# Fitting a nanobody to glycerol dehydratase

How do you grip a patch of protein where greasy side chains lie among lysines and exposed backbone? Nonpolar surface is favorable to bury, but a polar group that gives up its water needs a new partner. That is the problem at this site on glycerol dehydratase from Geosporobacter.

Here is the target, possibly a single domain of the protein: MAINAKITKPHINVFYHKGSIIAESFNHVIWGIEEEGIPYVIEGKQEETALELACLGAESSNLGVGIGIGKDGLLILHYNKLQKDHPLFRIKLKDSAETLRKIGANAARLVKGIPFKAI

And here is our starting nanobody: QVQLVESGGGLVQAGGSLRLSCAASGSISSIIIMGWYRQAPGKQRELVATITSAGYIYYADSVKGRFTISRDNAKNTVYLQMNSLKPEDTAVYYCRHEILQSGGPKPYWGQGTQVTVSS

Every structure and ranking that follows comes from a computed prediction of the interface, and none is measured. Numbering runs sequentially along each chain, without an antibody scheme.

At the outset, the binder's CDR1 and CDR2 loops meet the target around Tyr79 and Gly113, while CDR3 lies over Leu82, Leu88 and Phe116. Each step edits the best design so far, which we call the working design.

## 1. T52P

We begin in CDR2 with T52P, which ranks worse. The binder's Thr52 only grazes the target's Tyr79, Leu110 and Gly113, and the variant has no reliable pose. Proline removes a backbone NH and restricts the chain, so the cost may lie in loop shape.

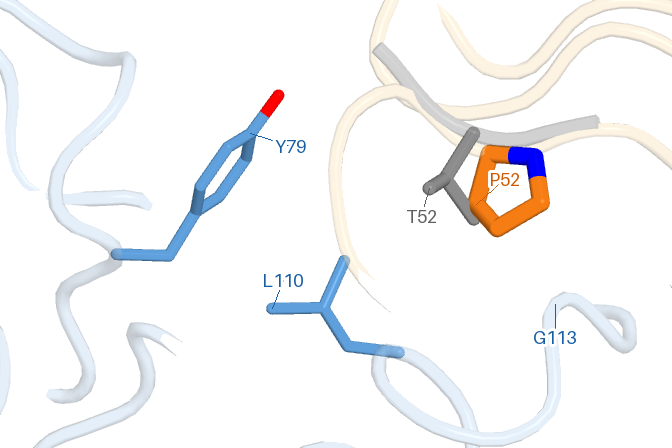
T52P, with the old side chain gray, the new one orange, and target residues Tyr79, Leu110 and Gly113 blue. In every panel, a dashed line is a polar contact in that particular model; some don't hold up in repeat predictions, and the text doesn't count them.

## 2. E98I

E98I, in CDR3, ranks worse. The binder's Glu98 rests against the target's Phe116, seemingly a good neighbor for isoleucine. Yet the variant cannot be placed with confidence, and the contacts don't explain the loss.

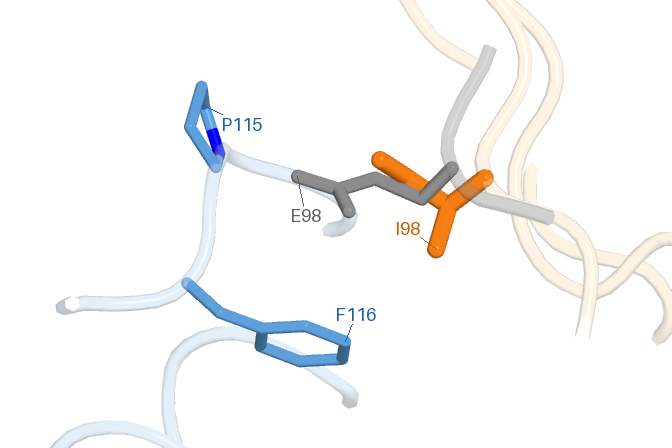
E98I beside the target's Pro115 and Phe116.

## 3. P105I

With P105I, further along CDR3, the design ranks worse. The binder's Pro105 sits against the target's Leu88, Phe89 and Phe116; where isoleucine would sit is uncertain. Both are nonpolar, so proline's compact shape or rigidity may be what counts.

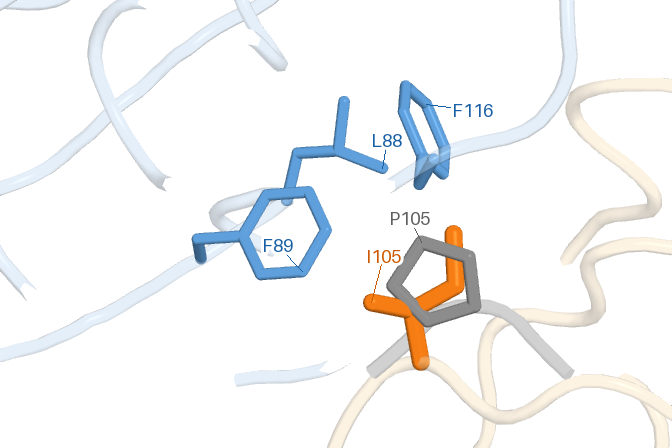
P105I with the target's Leu88, Phe89 and Phe116.

## 4. S53F and L100P

Together, S53F in CDR2 and L100P in CDR3 rank far worse. In the working design, Ser53 hydrogen-bonds to the target's Tyr79, and Leu100 covers the target's Leu82, His86 and Leu88. Phenylalanine lacks the hydroxyl and proline has less reach, but we have no trustworthy pose and cannot divide the blame.

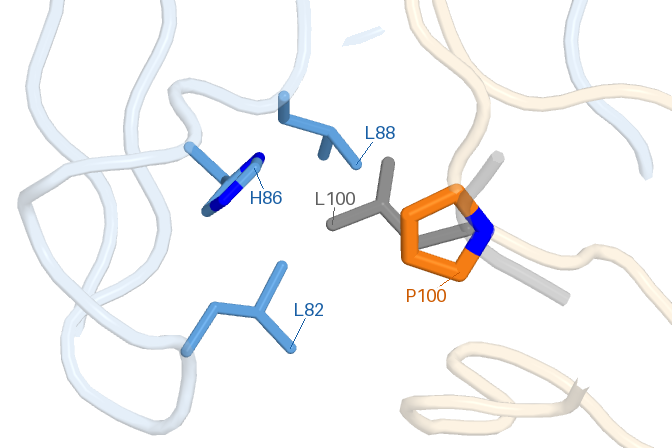
L100P near the target's Leu82, His86 and Leu88.

## 5. T50H

Next comes T50H in CDR2, and it ranks far worse. The binder's Thr50 lies against the target's Gly113 and hydrogen-bonds to its backbone. Glycine allows a very close approach, which plausibly leaves no room for a ring, though the variant's geometry is unresolved.

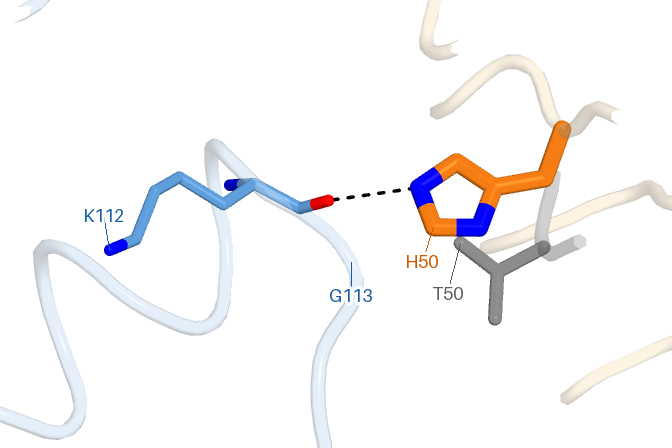
T50H beside the target's Lys112 and Gly113.

## 6. A54V

A54V, also in CDR2, ranks worse. The binder's Ala54 touches the target's Tyr79 and Lys81, and its backbone hydrogen-bonds to that tyrosine. No dependable pose emerges, but a branched side chain might disturb this close fit.

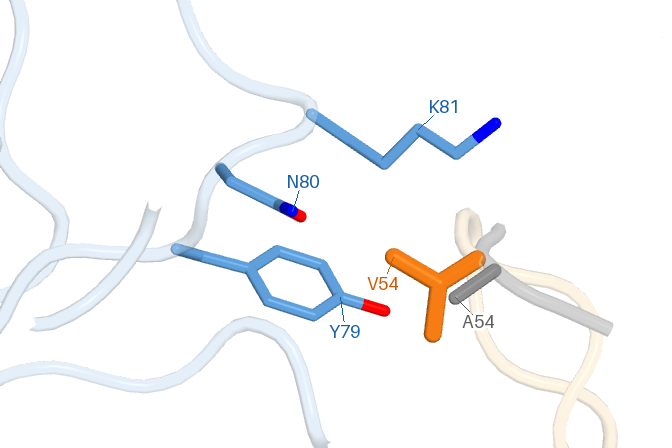
A54V with the target's Tyr79, Asn80 and Lys81.

## 7. I33E

In CDR1, I33E ranks worse. The binder's Ile33 lies over the target's Gly113 and Phe116. The variant's placement is uncertain; probably a carboxylate pays to shed water here and finds no positive charge in return.

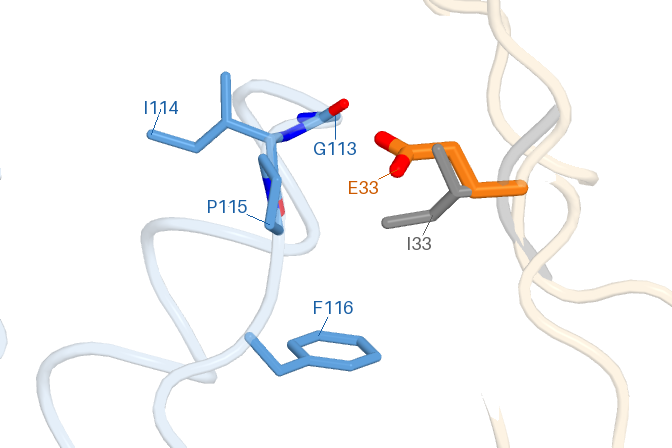
I33E laid onto the earlier design's pose, with the target's Gly113, Ile114, Pro115 and Phe116.

## 8. T50N and T52I

The CDR2 pair T50N and T52I ranks far worse. Both binder threonines sit by the target's Gly113, with Thr50 bonding to its backbone. Asparagine has a different hydrogen-bonding geometry and isoleucine adds bulk. Either could explain why no convincing complex appears.

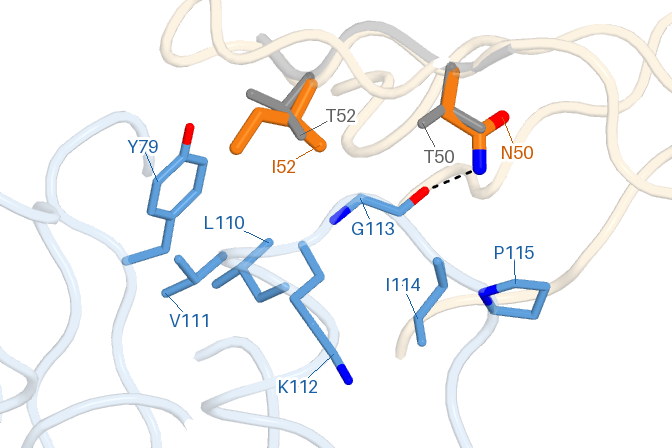
T50N and T52I with the target's Tyr79 and the stretch from Leu110 to Pro115.

## 9. L100Y and P105V

Combining L100Y and P105V in CDR3 leaves the ranking about the same. The binder's Tyr100 keeps leucine's contacts and adds a hydrogen bond to the backbone of the target's Pro87. Val105 retains proline's partners, and the binder's Tyr37 now meets the target's Pro115. A gain and a loss may cancel, or both edits may be neutral. The starting nanobody remains our working design.

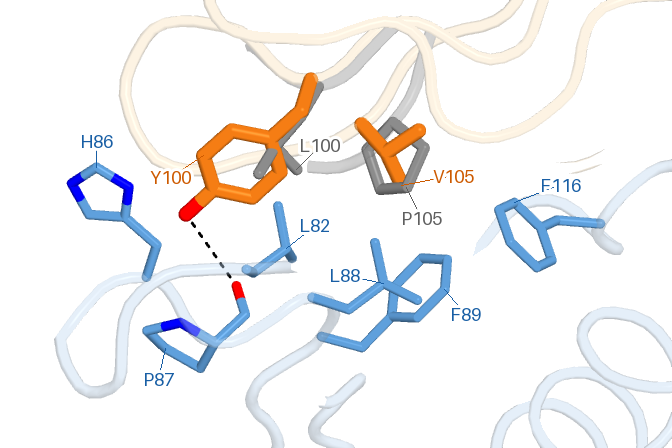
L100Y and P105V against the target's Leu82, His86, Pro87, Leu88, Phe89 and Phe116.

## 10. S53Q and L100Y

Pairing S53Q with L100Y gives a design that ranks better. The binder's Gln53 trades serine's hydrogen bond for packing against the target's Tyr79 and Lys81. Its Tyr100 spans the target's Leu82, His86, Pro87 and Leu88 and bonds to the Pro87 backbone, a good match for a ring with a polar tip.

Elsewhere, binder Tyr37 gains target Pro115, binder Ile32 leaves target Leu82 and Leu88, and binder Ala54 loses its packing against target Tyr79. This step cannot separate the two edits, and we carry both forward.

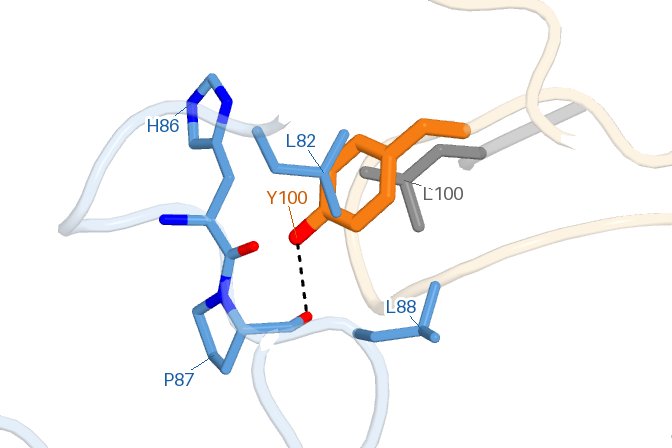
L100Y among the target's Leu82, His86, Pro87 and Leu88.

## 11. A54V

On the new working design, A54V ranks worse. The binder's Ala54 offers a backbone hydrogen bond to the target's Tyr79; valine touches the target's Lys81 but loses that bond. This suggests that extra bulk displaces the backbone, which would also fit step 6.

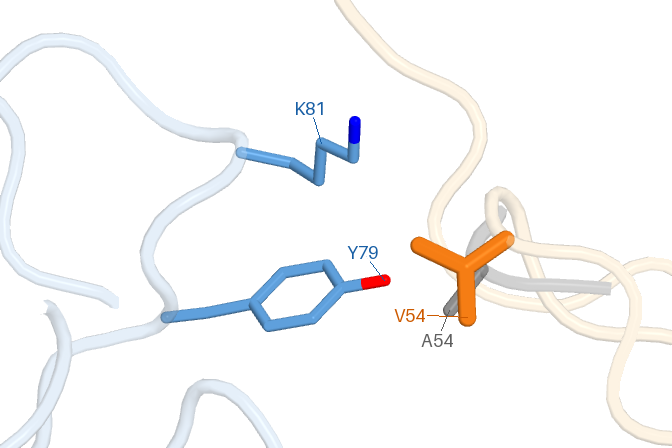
A54V beside the target's Tyr79 and Lys81.

## 12. I33V and T50A

I33V in CDR1 with T50A in CDR2 ranks far worse. Both edits trim side chains that meet the target's Gly113, and alanine lacks the hydroxyl for bonding to its backbone. The pose becomes unreliable, perhaps through lost packing, the lost bond, or both.

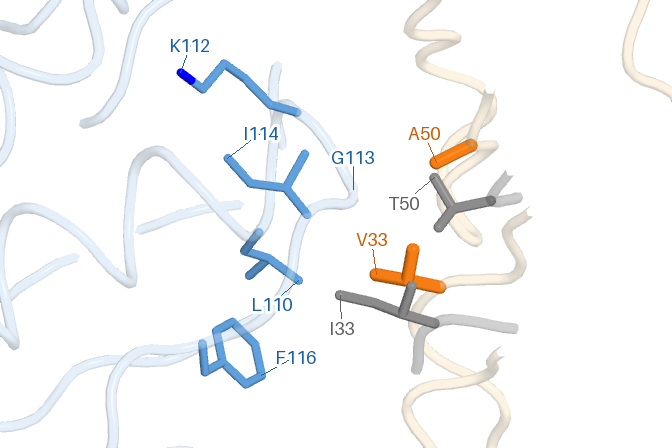
I33V and T50A with the target's Leu110, Lys112, Gly113, Ile114 and Phe116.

## 13. Q53P and Y100N

With Q53P and Y100N, the nanobody ranks far worse. No credible pose remains to inspect. Proline may distort CDR2 where glutamine meets the target's Tyr79 and Lys81, while asparagine seems too short and polar to replace tyrosine over the target's leucines.

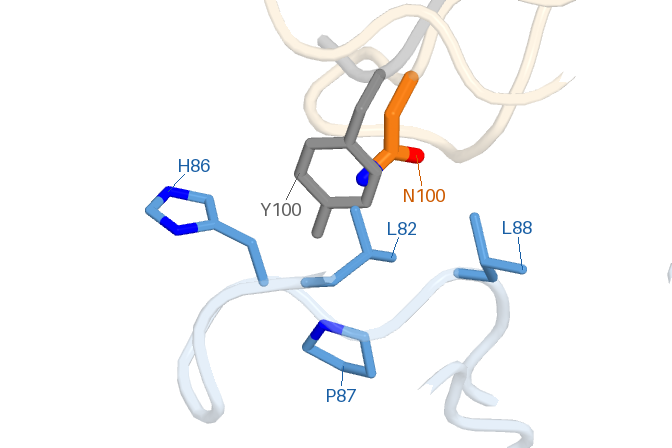
Y100N near the target's Leu82, His86, Pro87 and Leu88.

## 14. R96Y

At the base of CDR3, R96Y ranks worse. The binder's Arg96 only brushes the target's Pro115, whereas tyrosine settles against it. So closer contact need not help, and the contacts leave this outcome unexplained.

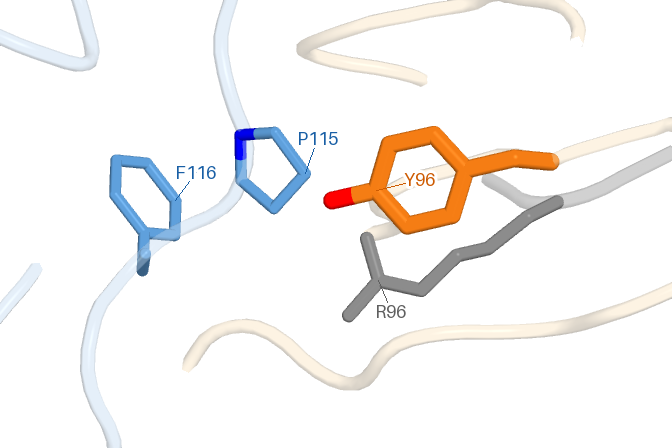
R96Y beside the target's Pro115 and Phe116.

## 15. T50Y

Back in CDR2, T50Y ranks far worse. Tyrosine has a hydroxyl, but probably holds it too far out to reproduce threonine's bond to the target's Gly113 backbone. As with histidine, the pose is uncertain and crowding is a reasonable guess.

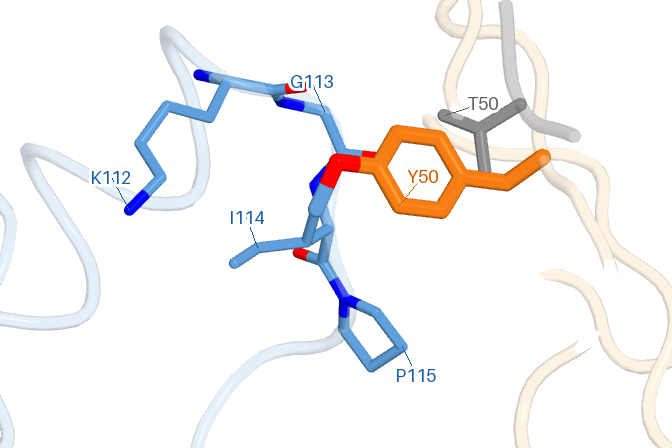
T50Y with the target's Lys112, Gly113, Ile114 and Pro115.

## 16. Y100K and P105I

The CDR3 edits Y100K and P105I together rank far worse, and give no dependable pose. The original residues share the target's Leu88 as a partner. Lysine would bring charge to this largely nonpolar surface, and P105I is already unfavorable alone in step 3, so both may contribute.

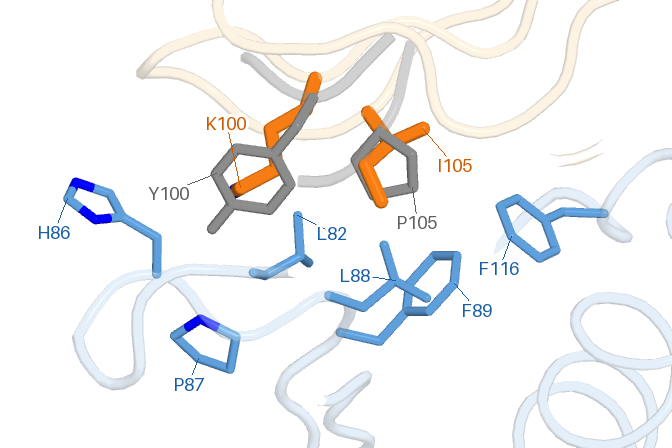
Y100K and P105I with the target's Leu82, His86, Pro87, Leu88, Phe89 and Phe116.

## 17. I33F

I33F, in CDR1, ranks better. The binder's Phe33 keeps isoleucine's contacts with the target's Gly113 and Phe116 and also reaches Ile114. A broad nonpolar ring seems to cover this stretch more fully, consistent with glutamate's poor showing. Phe33 joins the working design.

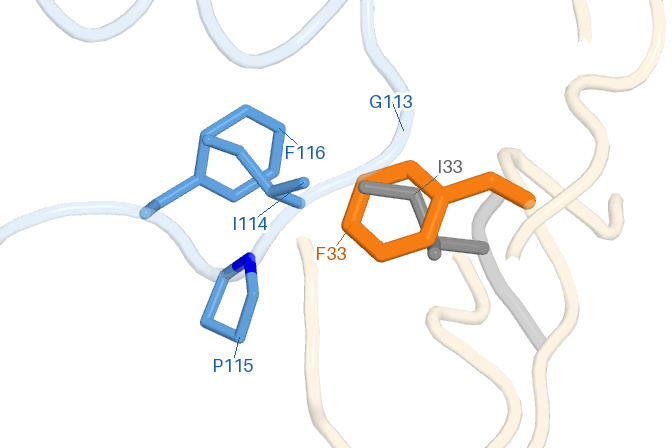
I33F against the target's Gly113, Ile114, Pro115 and Phe116.

## 18. Y58M

With Y58M, at the end of CDR2, the design ranks better. The binder's Tyr58 scarcely reaches the target's Lys112 and Ile114, while methionine nestles against both. Its flexible chain may adapt more easily to isoleucine and the hydrocarbon stem of lysine. We keep this edit.

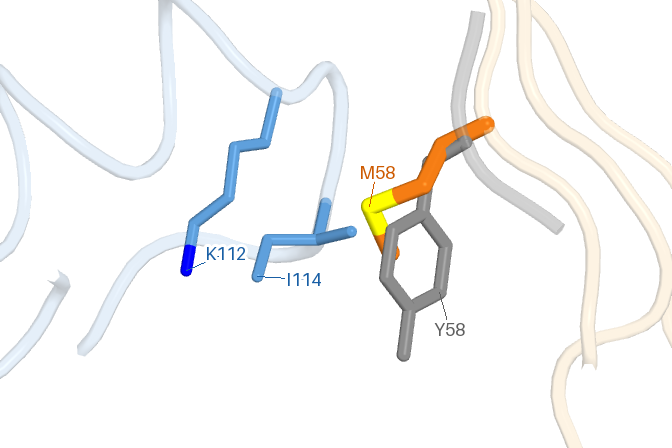
Y58M beside the target's Lys112 and Ile114.

## 19. Y100L

Y100L restores the original CDR3 residue and ranks worse. Leucine still touches the target's Leu82 and His86, but loses Pro87, Leu88 and the backbone hydrogen bond. This isolates binder position 100, where tyrosine's reach and hydroxyl probably account for its advantage. Tyr100 stays.

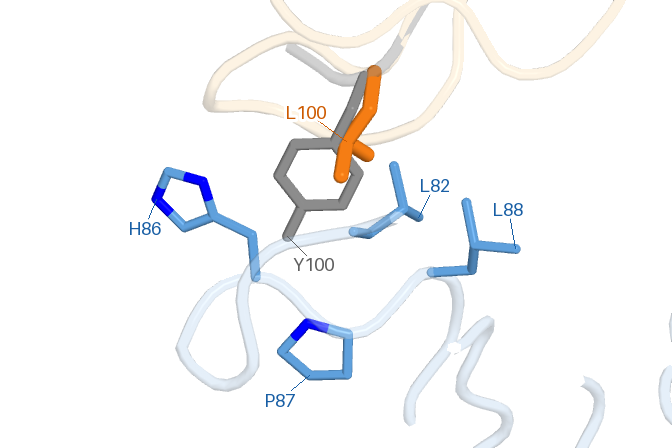
Y100L with the target's Leu82, His86, Pro87 and Leu88.

## What this target asks of a binder

The best design carries I33F, S53Q, Y58M and L100Y. It ranks far better than the start, and its interface is predicted with confidence.

Here is its sequence: QVQLVESGGGLVQAGGSLRLSCAASGSISSIIFMGWYRQAPGKQRELVATITQAGYIMYADSVKGRFTISRDNAKNTVYLQMNSLKPEDTAVYYCRHEIYQSGGPKPYWGQGTQVTVSS

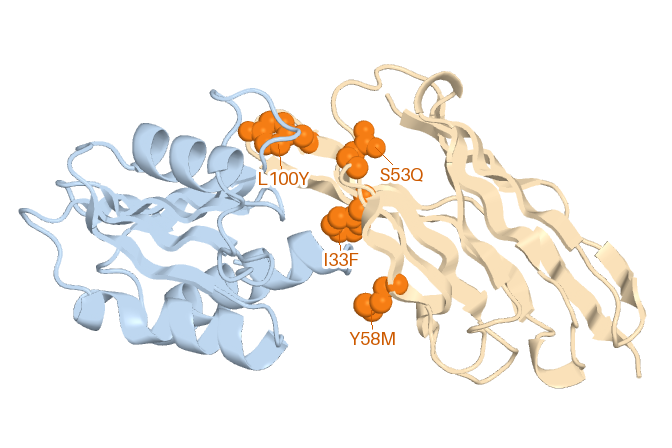
The final complex, with the target pale blue, the binder pale orange and side chains that differ from the start as orange spheres.

Along the target's Lys112 to Phe116, the predictions favor nonpolar cover from the binder: an aromatic ring at position 33 and flexible methionine at 58. They also favor the small, hydroxyl-bearing Thr50, whose hydrogen bond goes to the target's Lys112 backbone in the final model and to Gly113 earlier.

Around the target's Leu88, they favor binder Tyr100, combining packing with a backbone hydrogen bond, and compact Pro105. By the target's Tyr79, they favor small Ala54 in the binder, alongside Gln53, whose own contribution is never isolated. The binder's Arg96 and Glu98 each outrank the one replacement tried.

What the predictions discourage in the binder is replacing Thr50, adding bulk at 54, putting negative charge at 33 or isoleucine at 105, and introducing proline at 52. Proline at 53, and proline, asparagine or lysine at 100, also look unfavorable, though that evidence comes only from paired edits.